Student: How does a nanobody grip a patch where greasy side chains lie among charged ones and exposed backbone? The target is an Fe2OG dioxygenase domain-containing protein from Pseudomonadota.

Target sequence: MSPEAIADAIADTIAAELAEPGWCVVPNYLDAAETAGLRQECLTAHAKNTFHRAGVGRGTAEIRDEIRGDQVLWIDETTAGPALKTVLSKLEALRLSVNRHLFLGLFDVELHFAVYPSGAGYRRHLDRFQDDDRRTLTVILYLNENWSAADGGLLRFWPNQAEAALEIEPSGGTLVTFLSDRFWHEVAPAQRQRLSLTGWFRRR

Starting nanobody, numbered sequentially: QVQLQESGGGLVQAGGSLRLSCAASGNKKGLRAMGWYRQAPGKEREFVAAILAAGFTNYADSVKGRFTISRDNAKNTVYLQMNSLKPEDTAVYYCASFGLDYWGQGTQVTVSS

Tutor: It has to cover the greasy parts while giving buried polar groups partners. All the structures and binding effects we discuss are computed, not measured.

Student: What does Ala53 to Pro do in the binder's CDR2?

Tutor: The prediction is about level, so the parent, our best design so far, stays. Alanine rests against target Glu20, while proline meets Glu17 in a different pose.

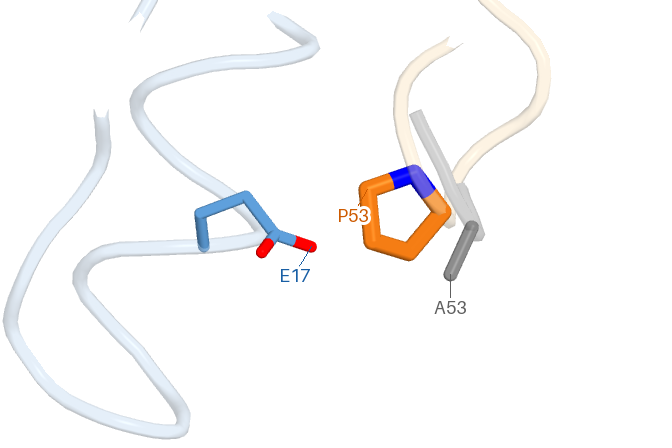
Ala53 to Pro near target Glu17, with the parent overlaid on the new pose (old side chain gray, new orange, target residues blue). The close-ups each come from a single predicted structure, whose polar contacts are dashed; only those that persist from model to model count as bonds in the text.

Student: And Arg32 to Asn, in CDR1?

Tutor: That mutant comes out far behind. Arginine forms a salt bridge with target Glu17 and hydrogen bonds to the backbone of Ala16 and Glu20. Asparagine is shorter and neutral, and no reliable pose emerges.

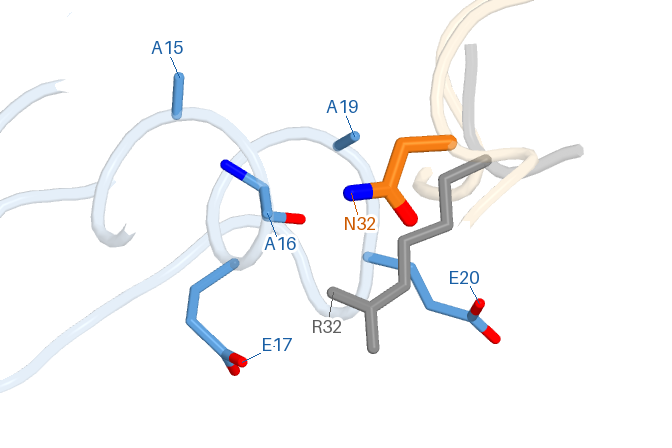
Arg32 to Asn, overlaid on the parent's pose beside target Ala16, Glu17 and Glu20.

Student: What about Phe98 to Tyr, in CDR3?

Tutor: It comes out far ahead and becomes the parent. Phenylalanine lies against target His101. Tyrosine keeps that contact, adds Leu102 and Ala16, and hydrogen bonds to Ala16's backbone. The hydroxyl probably anchors the ring, although binder Arg32 gives up its backbone hydrogen bonds.

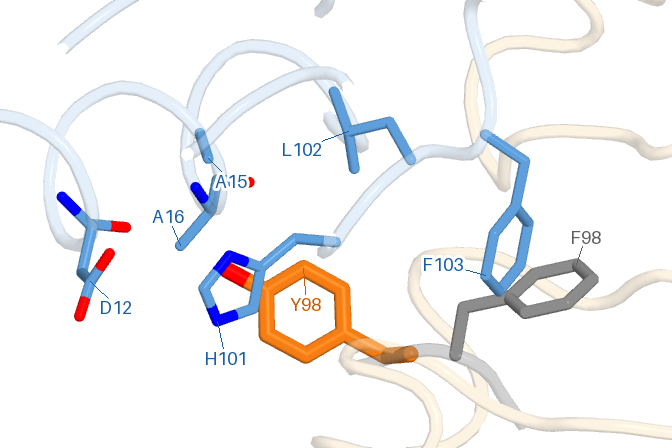
Phe98 to Tyr with target Ala16, His101 and Leu102.

Student: Suppose we change Arg32 to Gly?

Tutor: The prediction puts it far behind. Arginine now lies along target Ala16 and Ala19, whereas glycine only grazes Ala19 and Glu20. The pose shifts, and binder Ala33 and Ala54 lose contacts too.

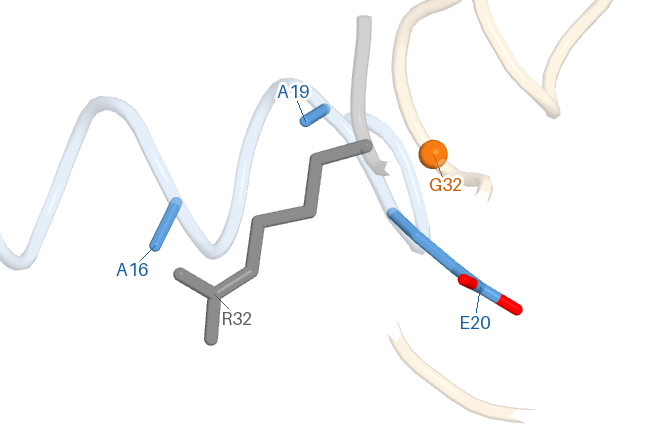
Arg32 to Gly with target Ala16, Ala19 and Glu20.

Student: How does Leu100 to Lys fare, in CDR3?

Tutor: It comes out ahead and is carried forward. Both side chains touch target Phe103, and the binder's framework Tyr37 regains a contact with that ring. Lysine may offer a greasy stem with a water-friendly tip, but the contacts don't settle the cause.

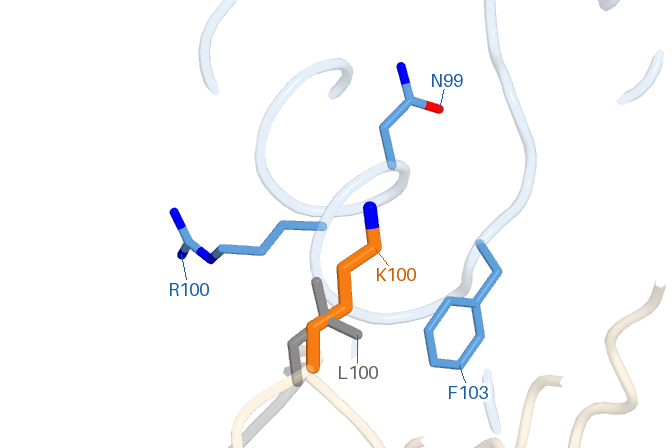
Binder Leu100 to Lys with target Asn99, Arg100 and Phe103.

Student: And Asn58 to Gly, in CDR2?

Tutor: Far behind the parent. Asparagine hydrogen bonds to target Arg203 and the backbone of Phe103. Glycine has no side chain to do that, which may be why the mutant finds no convincing pose.

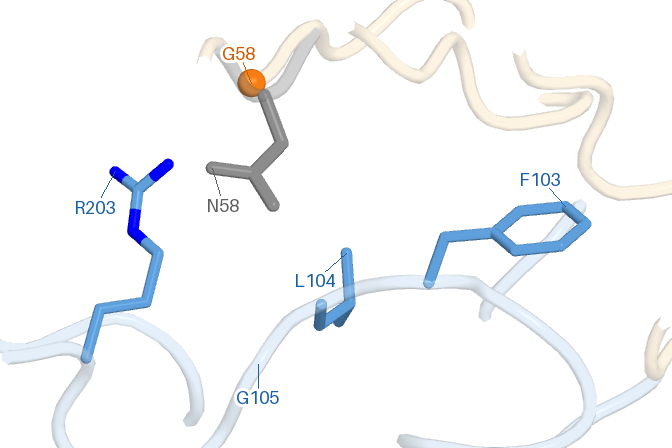
Asn58 to Gly, overlaid on the parent's pose beside target Phe103 and Arg203.

Student: What happens with Ala33 to Gly, in CDR1?

Tutor: This mutant lands far behind. Alanine nestles against target Leu102 and Phe103, and with glycine the pose becomes uncertain. Losing the methyl could leave a gap or loosen the loop.

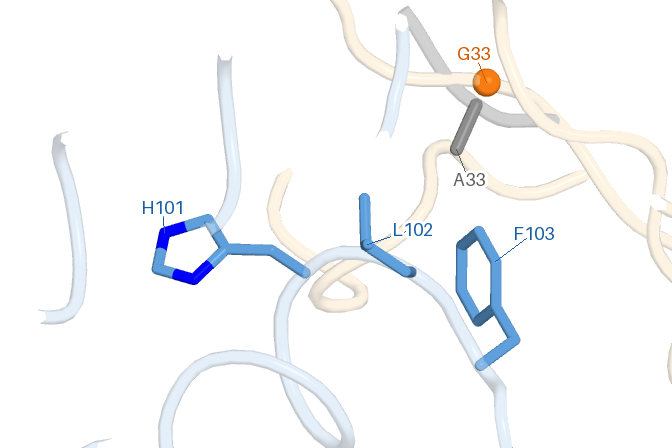
Ala33 to Gly, overlaid on the parent's pose beside target Leu102 and Phe103.

Student: What about Arg32 to Gly in the parent carrying Lys100?

Tutor: It comes out far behind here too. Contact with target Ala16 and Ala19 dwindles to a brush with Ala19, suggesting that arginine's long stem matters even without a salt bridge.

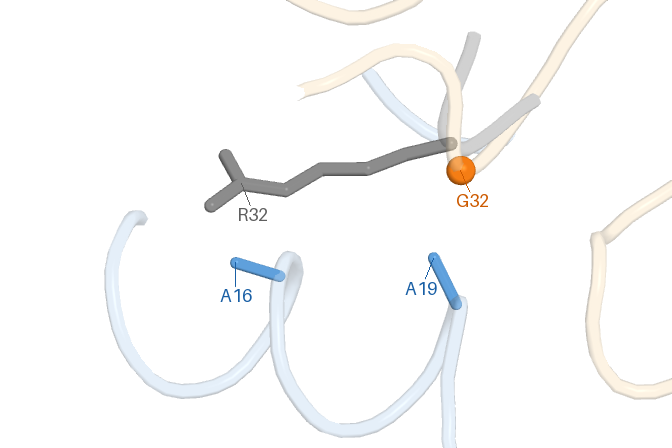
Arg32 to Gly with target Ala16 and Ala19.

Student: And Tyr98 to Lys?

Tutor: The prediction leaves it far behind. Lysine only skims target His101 and Phe103, losing the Ala16 hydrogen bond and Leu102 contact. A flexible, charged chain seems a poor substitute for the ring, even though binder Arg32 recovers its backbone hydrogen bonds.

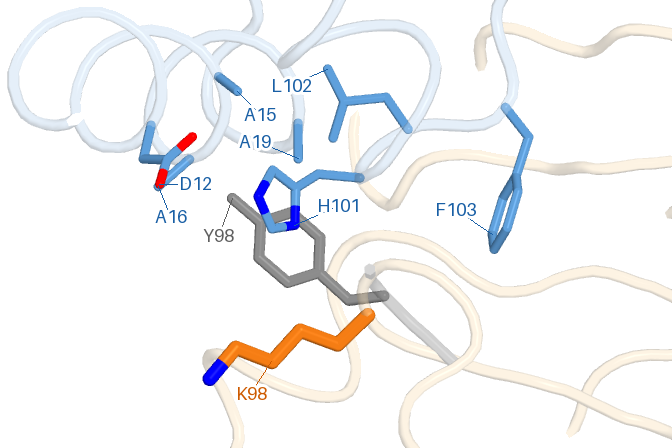
Tyr98 to Lys with target Ala16, His101, Leu102 and Phe103.

Student: What does Ala54 to Asn do, in CDR2?

Tutor: It comes out ahead, giving a new parent. Alanine's backbone already hydrogen bonds to target Ala19 and Arg182. Asparagine keeps those links and adds bonds to the backbone of Leu18, Ala19 and Pro21. Its amide appears to suit the exposed carbonyls where the helix ends.

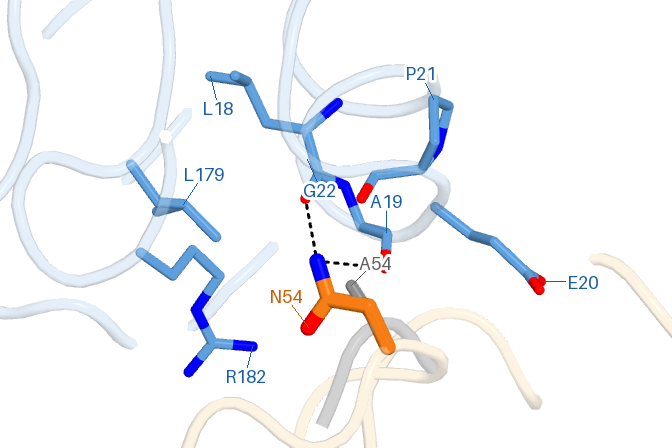
Ala54 to Asn with target Leu18, Ala19, Pro21 and Arg182.

Student: How about Leu52 to Arg, in the same loop?

Tutor: That falls far behind. Arginine keeps leucine's contacts with target Ala19 and Leu102 and adds a hydrogen bond to Leu102's backbone. But binder Asn54 loses its bond to Arg182, and binder Phe56 leaves Leu104 and Asp181 while gaining Phe183. A bulky charge probably fits this greasy spot poorly.

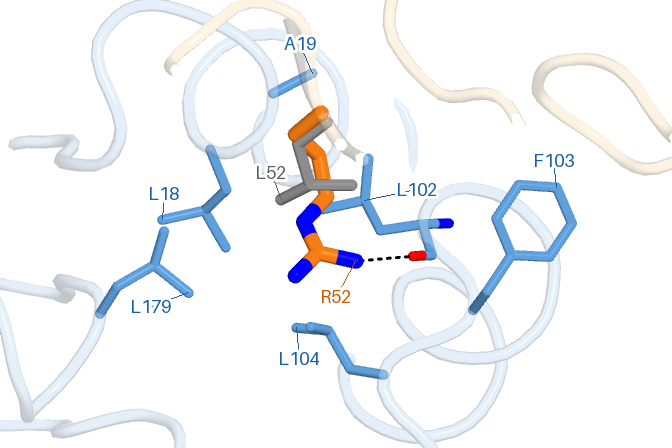
Leu52 to Arg with target Ala19, Leu102 and Leu104.

Student: And Tyr98 to Asn?

Tutor: It comes out far behind. Asparagine scarcely reaches target His101 and Phe103, and the Ala16 bond disappears. Binder Arg32 gains a salt bridge with target Asp12, but that apparently cannot make up for the ring.

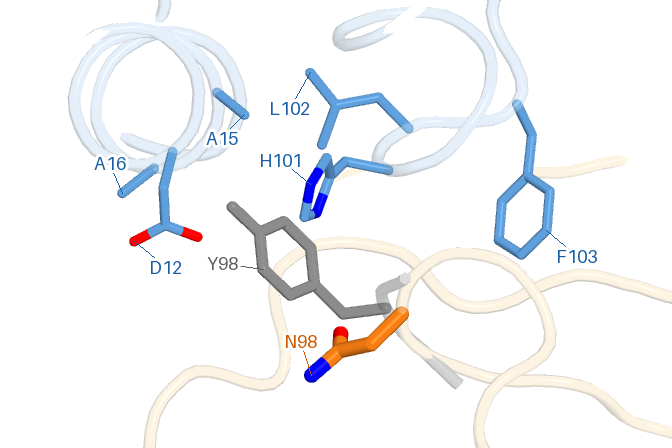
Tyr98 to Asn with target Asp12, Ala16, His101 and Phe103.

Student: What about Leu52 to Glu?

Tutor: The parent stays far ahead. Leucine covers target Ala19 and Leu102, while glutamate yields no dependable pose. Both charges fare badly here, which points to a need for nonpolar packing.

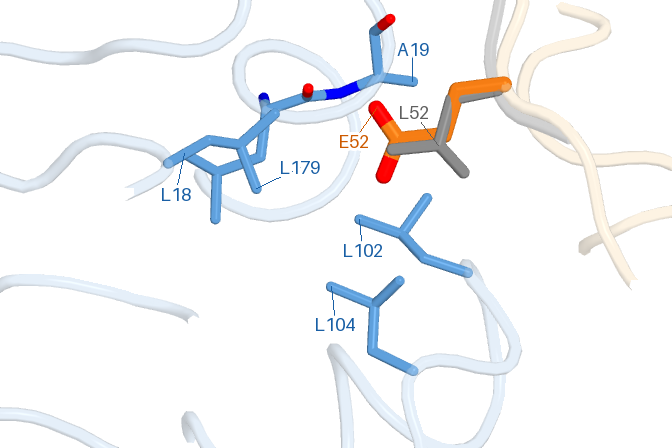
Leu52 to Glu, overlaid on the parent's pose beside target Ala19 and Leu102.

Student: And the binder's Lys100 to Arg?

Tutor: It is roughly a tie, so lysine stays. Both long, positive side chains rest on target Phe103.

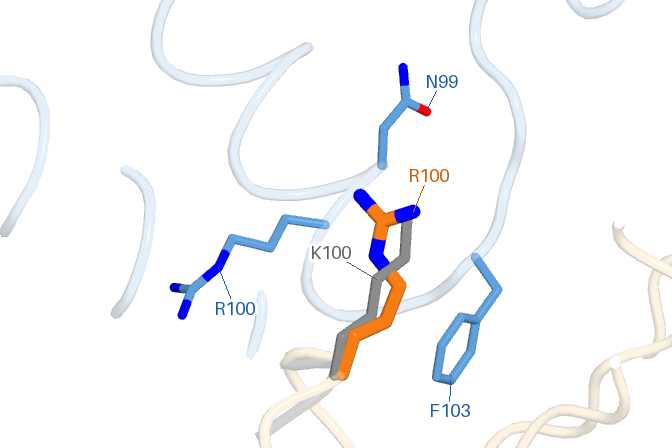
Binder Lys100 to Arg with target Asn99, Arg100 and Phe103.

Student: What does Tyr98 to Trp do?

Tutor: It comes out behind in the prediction. Tryptophan touches target Ala15, Ala16, His101 and Leu102, and hydrogen bonds to His101 instead of Ala16's backbone. Binder Asn54 loses its bond to Pro21, and binder Ala96 parts from Phe103. The larger ring may nudge the interface.

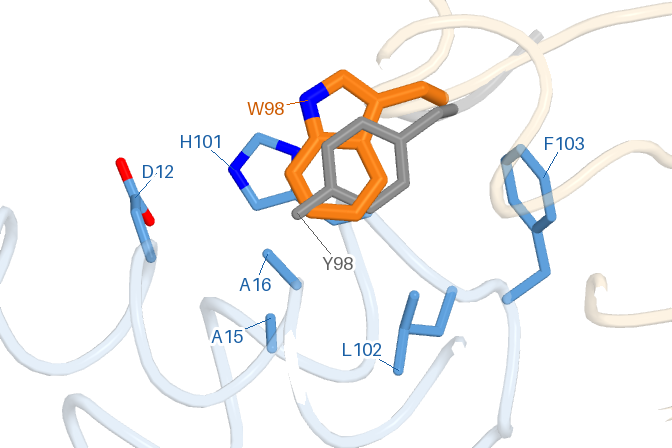
Tyr98 to Trp with target Ala15, Ala16, His101 and Leu102.

Student: Which design is best overall?

Tutor: The one carrying Phe98 to Tyr, Leu100 to Lys and Ala54 to Asn. It comes out far ahead of the start, with a confidently predicted interface.

Final sequence: QVQLQESGGGLVQAGGSLRLSCAASGNKKGLRAMGWYRQAPGKEREFVAAILANGFTNYADSVKGRFTISRDNAKNTVYLQMNSLKPEDTAVYYCASYGKDYWGQGTQVTVSS

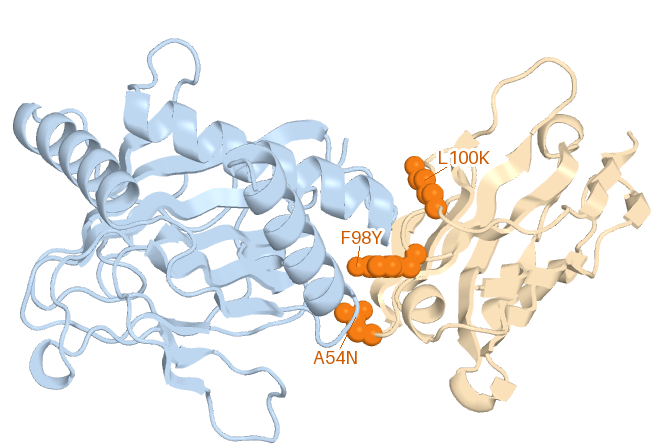
The final complex, target pale blue and binder pale orange, with side chains that differ from the start as orange spheres.

Student: So what does this target want?

Tutor: The predictions favor nonpolar cover, with hydrogen bonds to the backbone around it. Binder Ala33, Tyr37, Phe47, Ala50 and Ala96 surround target Phe103, with lysine or arginine at binder position 100. Binder Leu52 covers target Ala19 and Leu102, and binder Phe56 lies against Leu104 and Leu179.

Target backbone is best met by tyrosine at binder position 98 and asparagines at 54 and 58, while position 32 favors arginine's long reach. Avoid charge at 52, short side chains at 32, glycine at 33 or 58, and losing or enlarging the ring at 98.